# Substitutions in an antibody Fv modelled against a Pseudonocardia isochorismatase family protein

The target was an isochorismatase family protein from Pseudonocardia, possibly a single domain of it. The site combined helices bearing acidic residues and arginines with loops rich in small side chains.

Target sequence: MSPAPVQALLVVDVQAATAADEELTAVRRLLGAARRTGALVVHLRHDGPAGAPDEVGTPGWRLHLPVGGGEPVLGRAGDDGFAGTDLGALLDARGVRRTAVCGISPAATIRAALDRGLDVVVADDAHAVPGAEVADATEVVFTRTGV

Starting Fv, heavy and light variable domains: VH: EVQLQQSGAELVKPGASVKLSCTASGFTVAFYYIHWVKQRPEQGLEWIGRILPEEDDIKYDPKFQGKATITADTSSNTAYLQLSSLTSEDTAVYYCARRSLKIYWGQGTTLTVSS VL: DIVLTQSQKFMSTSVGDRVSVTCKASQNVYLHLAWYQQKPGQSPKALIYSASIRASGVPDRFTGSGSGTDFTLTISNVQSEDLAEYFCQQYQSTPYTFGGGTKLEIK

A model of the two together, with the target as the first chain:
Amino acid sequence: MSPAPVQALLVVDVQAATAADEELTAVRRLLGAARRTGALVVHLRHDGPAGAPDEVGTPGWRLHLPVGGGEPVLGRAGDDGFAGTDLGALLDARGVRRTAVCGISPAATIRAALDRGLDVVVADDAHAVPGAEVADATEVVFTRTGV
Amino acid sequence: EVQLQQSGAELVKPGASVKLSCTASGFTVAFYYIHWVKQRPEQGLEWIGRILPEEDDIKYDPKFQGKATITADTSSNTAYLQLSSLTSEDTAVYYCARRSLKIYWGQGTTLTVSS
Amino acid sequence: DIVLTQSQKFMSTSVGDRVSVTCKASQNVYLHLAWYQQKPGQSPKALIYSASIRASGVPDRFTGSGSGTDFTLTISNVQSEDLAEYFCQQYQSTPYTFGGGTKLEIK
Repeated sequence: MSPAPVQALLVVDVQAATAADEELTAVRRLLGAARRTGALVVHLRHDGPAGAPDEVGTPGWRLHLPVGGGEPVLGRAGDDGFAGTDLGALLDARGVRRTAVCGISPAATIRAALDRGLDVVVADDAHAVPGAEVADATEVVFTRTGV
Repeated sequence: EVQLQQSGAELVKPGASVKLSCTASGFTVAFYYIHWVKQRPEQGLEWIGRILPEEDDIKYDPKFQGKATITADTSSNTAYLQLSSLTSEDTAVYYCARRSLKIYWGQGTTLTVSS
Repeated sequence: DIVLTQSQKFMSTSVGDRVSVTCKASQNVYLHLAWYQQKPGQSPKALIYSASIRASGVPDRFTGSGSGTDFTLTISNVQSEDLAEYFCQQYQSTPYTFGGGTKLEIK
């Protein structure tokens, strides 16, 4: 019944234009837990087109939370964090089978992770979808990833 | 199941103080922003303030400075709103709410200030 | 303070119609705008966060759009249970503020 340890944390679209601090309590807790254990942390950034609030190169596009050393940042223009990025290969190389996904707009990335056969944990019931496990952020346990 | 259970209706006299409660179930109050909101039919919804209990991070709308005091008791998983020096302008429904991406609202507490 | 203006206080419509509720912010709030539904006698219920993202369990007929200062909640294929008041709220900066509300009546 207790969730197995998760091996990675995907932080989706936590950018100045998309995230307010008060939305991020779960994200900050998951980041802290993943960093303390040495789990893989990947930041996914939406590369907004000209005129969008998250237009590439503007203040709104910048990641809102600090990025730790060794934490990849992957940009993409669409919704799905896997499509057109190195995310799938990066997870495969580290042997990741079970990941937490958090952030502002992770639905397409959650679906894609599930379709790829990954176990997915979400820490906000706003992100609940069939096939993903919902857990309180304080109860998610990480493990060191592929070192 | 995230739920916020608010204390019952209050009838109080002008000049008194009242302390309204908001007890959480399905989550730990210490780790989330808990907001208080006032609703009057003619004035709509007004944000009073919020607290993040684990950091003792409290902010108020300046209009409620001196009127409202927001606290939390993490051992009882309960947030509180105290209103002082009550006048008829304080007659309203008061809501607590937990902020994450999705906001969960309590059922509201009706406060009536009447002589 | 960031003022949110919902210019129409009342709207009247019929089942099956499409209606749009507008919200204008006095300052840039980026995407930090939520929409709430309040049915008579009930507490508010979350519909939309981050301007366009539906909360779980909210029907597809509710869509949010806009950014910056101009935002719209669109209800397509209106149903009788959509009788409610609709509020926008900004959470870009404190004090957080609400729009004045739009009451939707169903003929």

Numbering ran sequentially along each chain, without an antibody numbering scheme. All structures and binding outcomes were predictions, with no affinity measurements behind them. Each mutant was built on the running best, initially the starting Fv, and compared with it.

## Heavy-chain Y32H

Heavy-chain Y32, in CDR-H1, hydrogen-bonded to target D136. The predicted effect of Y32H was, in a word, neutral. Histidine made no lasting contact, suggesting that the bond contributed little. The substitution was not kept.

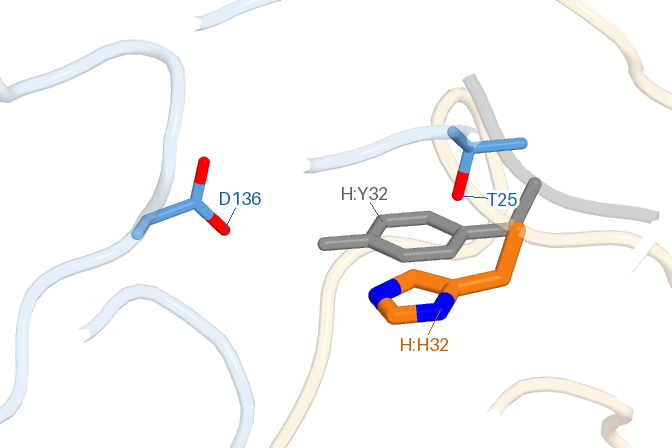
Heavy-chain Y32H is shown with target T25 and D136, with the old side chain gray, the new one orange and target residues blue. In every panel, a dashed line is a polar contact in that particular model; some don't hold up in repeat predictions, and the text doesn't count them.

## Heavy-chain K102Y

Heavy-chain K102, in CDR-H3, grazed target D124, D125 and A126. K102Y was annotated as a weaker predicted binder and discarded. Tyrosine rested against target A126, but its bulky ring was probably a poor partner for the neighbouring aspartates.

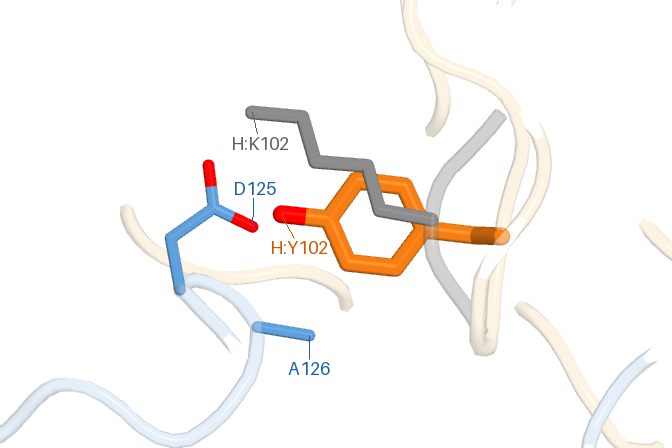
Heavy-chain K102Y is shown with target D125 and A126.

## Heavy-chain I103R

Heavy-chain I103, in CDR-H3, had no persistent target contact. Against the running best, computed binding was flat for I103R, and it was not adopted. Arginine formed a salt bridge with target E23, as did heavy-chain R99. Losses elsewhere, including the hydrogen bond from heavy-chain S100 to target D124, may have offset these gains.

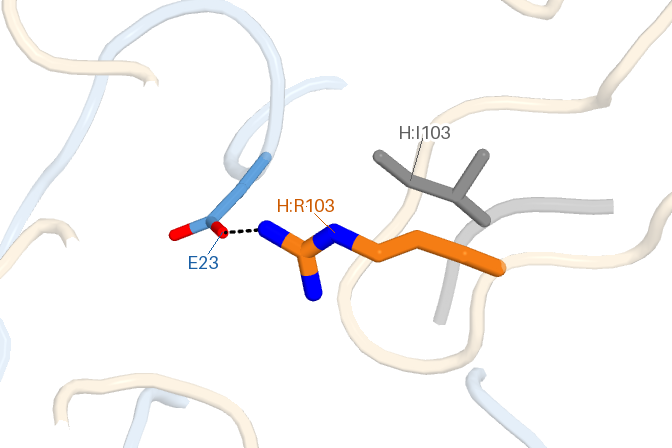
Heavy-chain I103R is shown with target E23.

## Heavy-chain Y32F, Y33L and L101M

Heavy-chain Y32 bonded to target D136, heavy-chain Y33 lay against target E22 and T25, and heavy-chain L101 met target E23, D124 and H127. The prediction for this mutant was worse, and it was dropped. Phenylalanine lost the bond, leucine retained only target E22, and methionine added target I104. The salt bridge to target E22 passed from heavy-chain R50 to R99. No single cause could be isolated.

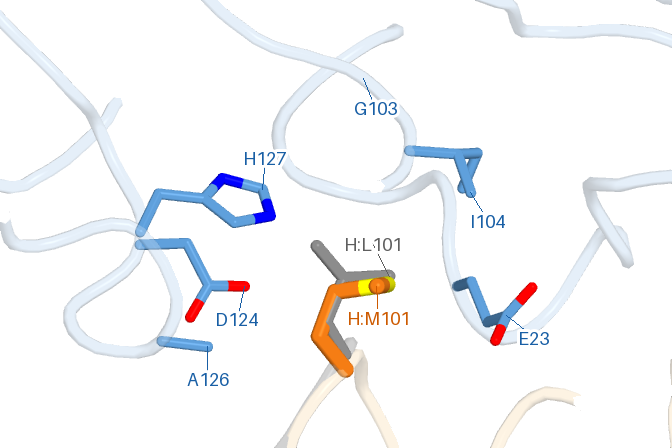
Heavy-chain L101M is shown with target E23, G103, I104, D124, A126 and H127.

## Heavy-chain I103R and light-chain H32L

Heavy-chain I103 was unengaged, while light-chain H32, in CDR-L1, touched target A19 and A20 and hydrogen-bonded to the A19 backbone. The pair was predicted to make the Fv bind better and became the running best. Arginine again bridged to target E23, and leucine settled against target T18 and A19. Since I103R alone was neutral, H32L appeared responsible, at least alongside the arginine. A nonpolar side chain plausibly suited this alanine-rich loop.

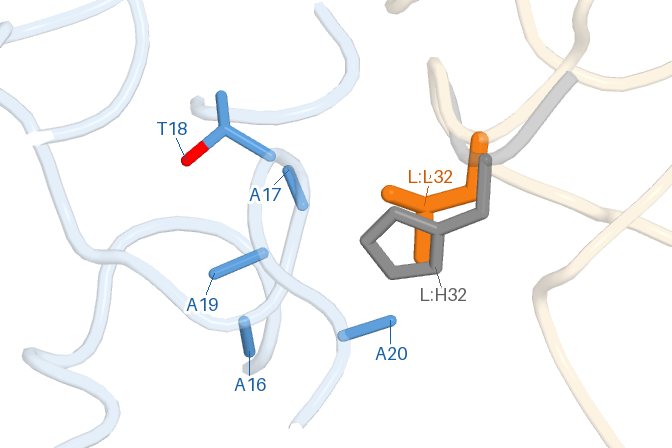
Light-chain H32L is shown with target A16, A17, T18, A19 and A20.

## Heavy-chain A30D

Heavy-chain A30, in CDR-H1, made no regular contact with the target. Compared with the running best, A30D left computed binding about level and was not retained. Aspartate found no partner either, consistent with a position outside the interface.

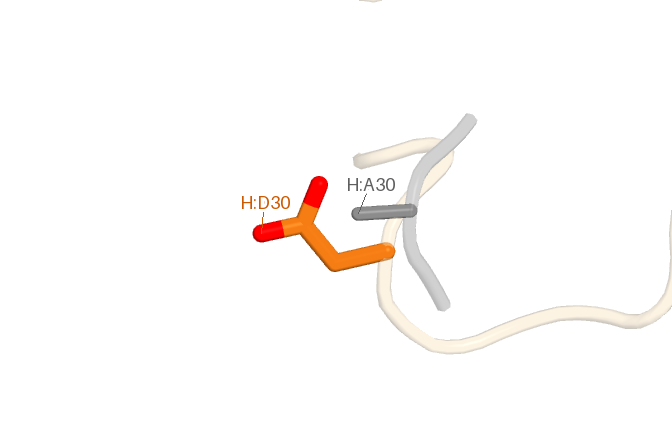
Heavy-chain A30D is shown, with no target residue close enough to draw.

## Heavy-chain F31D, Y32H and R99F

Heavy-chain F31 lay against target R29 and T138, with a backbone hydrogen bond to R29. Heavy-chain Y32 now only brushed target T25 and D136, as heavy-chain R99 did target E22. In a word, predicted binding was better, and this mutant became the running best.

Aspartate formed a salt bridge with target R29 and a backbone hydrogen bond with target T25. Histidine leaned on target T25, phenylalanine stayed peripheral, and heavy-chain R98 gained a salt bridge to target D125. Charge pairing with target R29 was a plausible explanation, although the substitutions were not separated in this background.

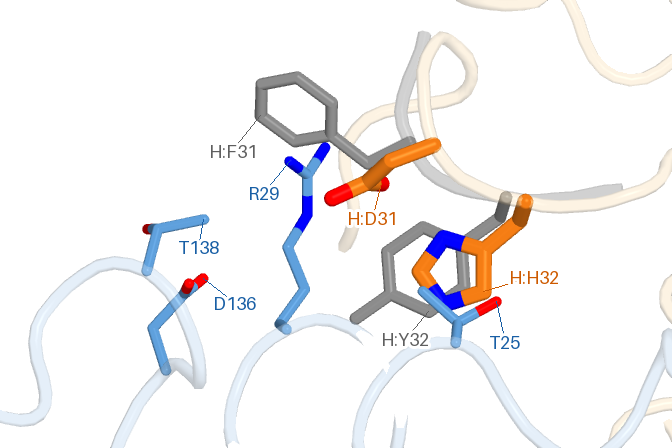
Heavy-chain F31D and Y32H are shown with target T25, R29, D136 and T138.

## Heavy-chain S100G and light-chain Y30F

Heavy-chain S100 skimmed target E22 and E23, and light-chain Y30 covered target A17, P53 and G60. This mutant was labelled a poorer predicted binder and set aside. Phenylalanine preserved the tyrosine's contacts, but heavy-chain contacts with target T25 thinned and the heavy-chain R98 salt bridge disappeared. Glycine may have loosened CDR-H3, though its effect was not isolated.

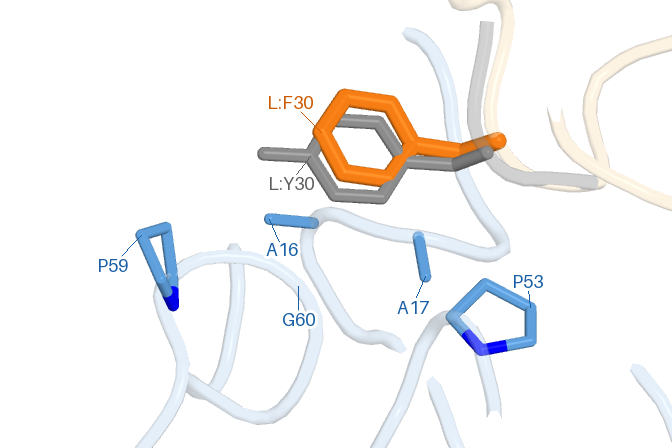
Light-chain Y30F is shown with target A16, A17, P53, P59 and G60.

## Heavy-chain K102N

Heavy-chain K102 by now rested against target D125 and A126. The computed comparison was positive for binding, making K102N the running best. Asparagine hydrogen-bonded to target D125 and kept the A126 contact, although heavy-chain R98 lost its salt bridge. A short amide apparently suited this carboxylate better than a long, flexible lysine.

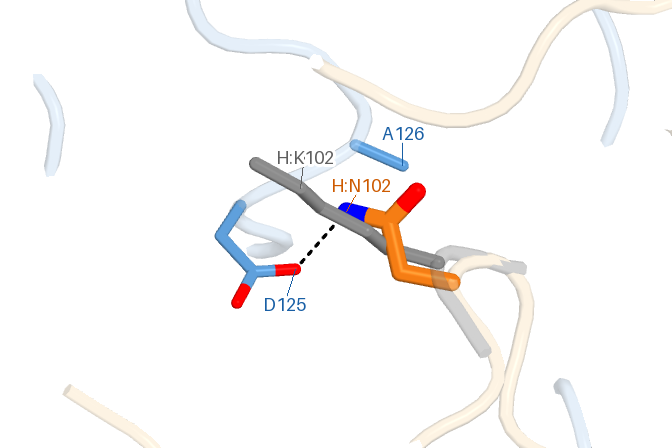
Heavy-chain K102N is shown with target D125 and A126.

## Heavy-chain S100N and R103S

Heavy-chain S100 lay at the fringe of target E22 and E23, while heavy-chain R103 paired with target E23. The prediction was much worse, and the mutant was rejected. Asparagine touched target E23 and bonded to target D124, but serine contacted nothing, and heavy-chain L101 left target H127. Either the missing salt bridge or a shift in the loop could have been responsible.

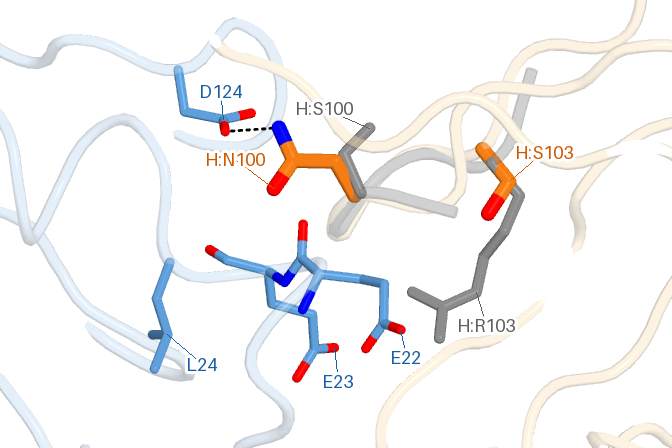
Heavy-chain S100N and R103S are shown with target E22, E23, L24 and D124.

## Heavy-chain L101R

Heavy-chain L101 sat against target E23, A126 and H127. L101R was predicted to make the Fv bind far worse and was not kept. Arginine still touched target E23 but reached toward target I104 and the G103 backbone, abandoning A126 and H127. Several CDR-H1 contacts also vanished, suggesting that a long, charged side chain here disturbed the wider fit.

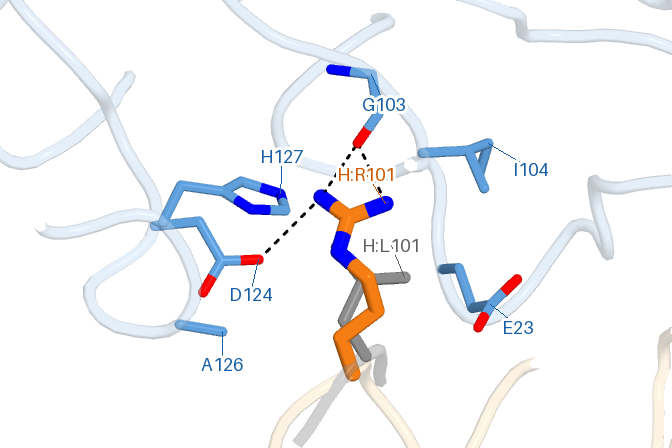
Heavy-chain L101R is shown with target E23, G103, I104, D124, A126 and H127.

## Light-chain Y91S

Light-chain Y91, in CDR-L3, lay against target A20 and E23 and hydrogen-bonded to E23. Relative to the running best, Y91S was strongly negative for computed binding and was discarded. Serine scarcely reached either residue, and heavy-chain contacts with target D21, T25 and A126 were lost. The ring probably both filled space and positioned its hydroxyl for bonding.

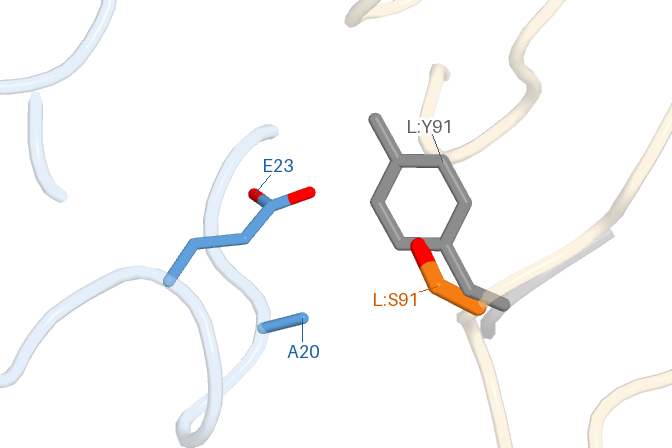
Light-chain Y91S is shown with target A20 and E23.

## Heavy-chain Y104D with light-chain Y30S and S56G

Heavy-chain Y104 bonded to target D125, light-chain Y30 covered target A17, P53 and G60, and light-chain S56 grazed target D125 and A126. The predicted verdict was worse, so the running best stood. Aspartate lost the bond, serine retained only target A17, and glycine remained marginal. Repulsion from target D125 and the loss of aromatic surface were both possible causes.

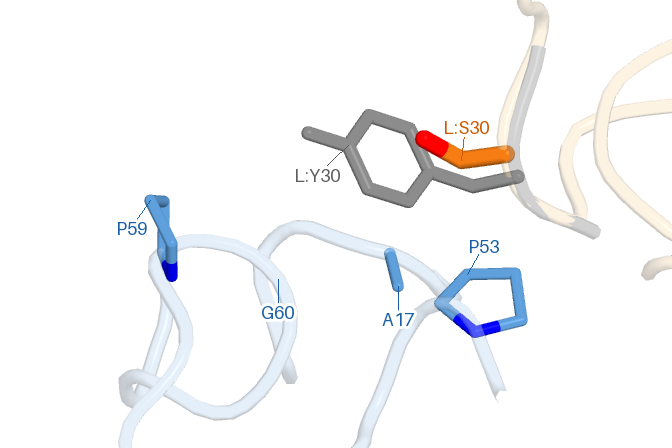
Light-chain Y30S is shown with target A17, P53, P59 and G60.

## Heavy-chain R103W with light-chain L31E and S50P

Heavy-chain R103 bridged to target E23. Light-chain L31 touched target P53 and shared a backbone hydrogen bond with target A17, while light-chain S50 brushed target T18 and I104. The mutant was annotated as a far weaker predicted binder and dropped. It could not be placed reliably on the target, so contacts offered no explanation.

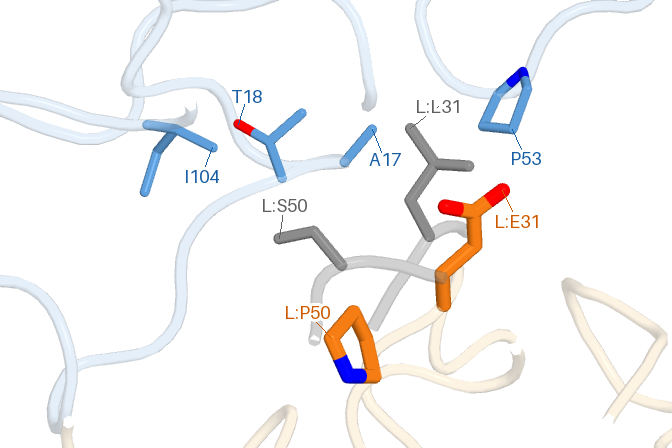
Light-chain L31E and S50P are shown with target A17, T18, P53 and I104.

## Light-chain Y30W

Light-chain Y30 lay across target A17, P53 and G60. Computed binding for Y30W roughly matched the running best, which was retained. Tryptophan kept those contacts and extended to target A16 and P59. The patch evidently accommodated a larger ring without rewarding it.

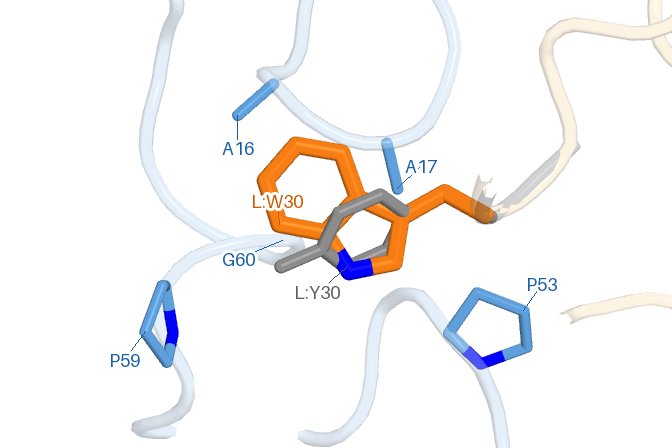
Light-chain Y30W is shown with target A16, A17, P53, P59 and G60.

## Heavy-chain S100H with light-chain L31E and Y91W

Heavy-chain S100 skimmed target E22 and E23, light-chain L31 engaged target A17 and P53, and light-chain Y91 engaged target A20 and E23. In short, predicted binding was far worse, and the mutant was rejected. The modelled arrangement was again too uncertain to interpret. Both mutants with this problem carried light-chain L31E, which made it suspect, but it was never tested alone.

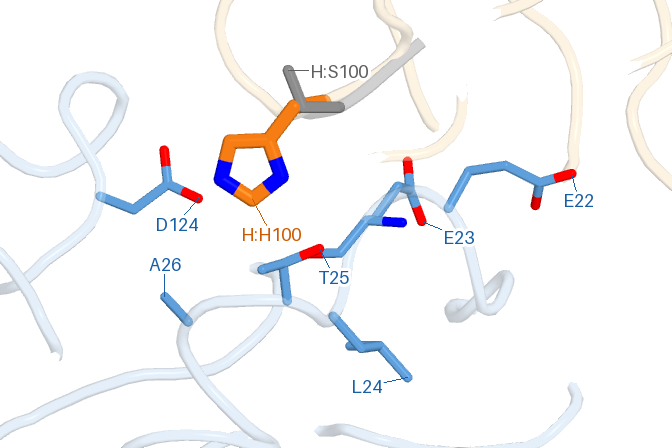
Heavy-chain S100H, laid onto the earlier design's pose, is shown with target E22, E23, L24, T25, A26 and D124.

## Heavy-chain N102I

Heavy-chain N102 hydrogen-bonded to target D125 and touched target A126. N102I was predicted to weaken binding greatly and was not adopted. Isoleucine touched both residues, but its side chain could not hydrogen-bond. Together with the lysine and tyrosine results, this pointed to a preference for a compact, polar residue.

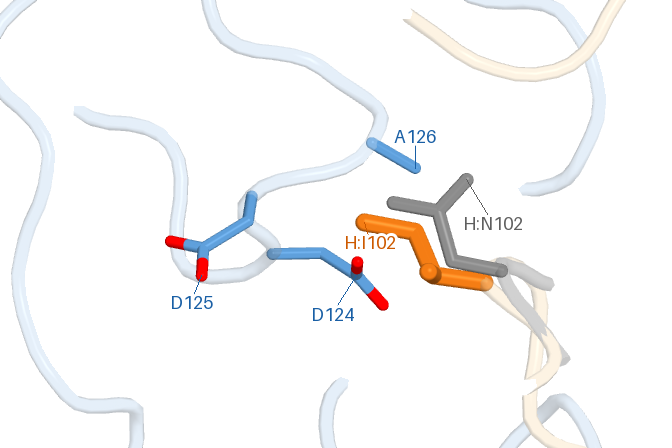
Heavy-chain N102I is shown with target D124, D125 and A126.

## The final design and the target's preferences

The best design carried heavy-chain F31D, Y32H, R99F, K102N and I103R with light-chain H32L. It was predicted to bind far better than the starting Fv, through a confidently modelled interface.

Final Fv: VH: EVQLQQSGAELVKPGASVKLSCTASGFTVADHYIHWVKQRPEQGLEWIGRILPEEDDIKYDPKFQGKATITADTSSNTAYLQLSSLTSEDTAVYYCARFSLNRYWGQGTTLTVSS VL: DIVLTQSQKFMSTSVGDRVSVTCKASQNVYLLLAWYQQKPGQSPKALIYSASIRASGVPDRFTGSGSGTDFTLTISNVQSEDLAEYFCQQYQSTPYTFGGGTKLEIK

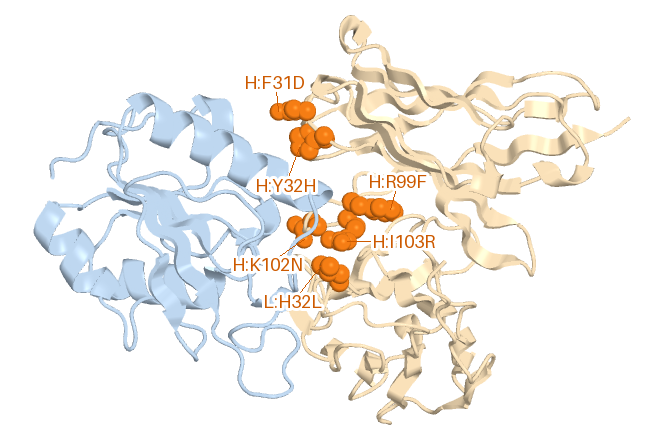
The final complex is shown with the target pale blue, the binder pale orange and side chains differing from the start as orange spheres.

The clearest predicted preferences were for leucine at heavy-chain 101 against target A126 and H127, a short hydrogen-bond donor at heavy-chain 102 for target D125, and tyrosine at light-chain 91 for target A20 and E23. Nonpolar leucine was also favored at light-chain 32, beside target T18 and A19.

The favored design paired heavy-chain D31, R50 and R103 with target R29, E22 and E23, respectively, although no salt bridge was shown to help alone. Heavy-chain Y104 and light-chain Y96 bonded to target D125 and E22, while light-chain Y30 and L31 covered target A17 and P53.

The predictions argued against arginine at heavy-chain 101, bulky or nonpolar residues at heavy-chain 102, and a small residue at light-chain 91. Less directly, they disfavored replacing heavy-chain S100 or R103 and placing glutamate at light-chain 31. Added contacts alone did not ensure better predicted binding.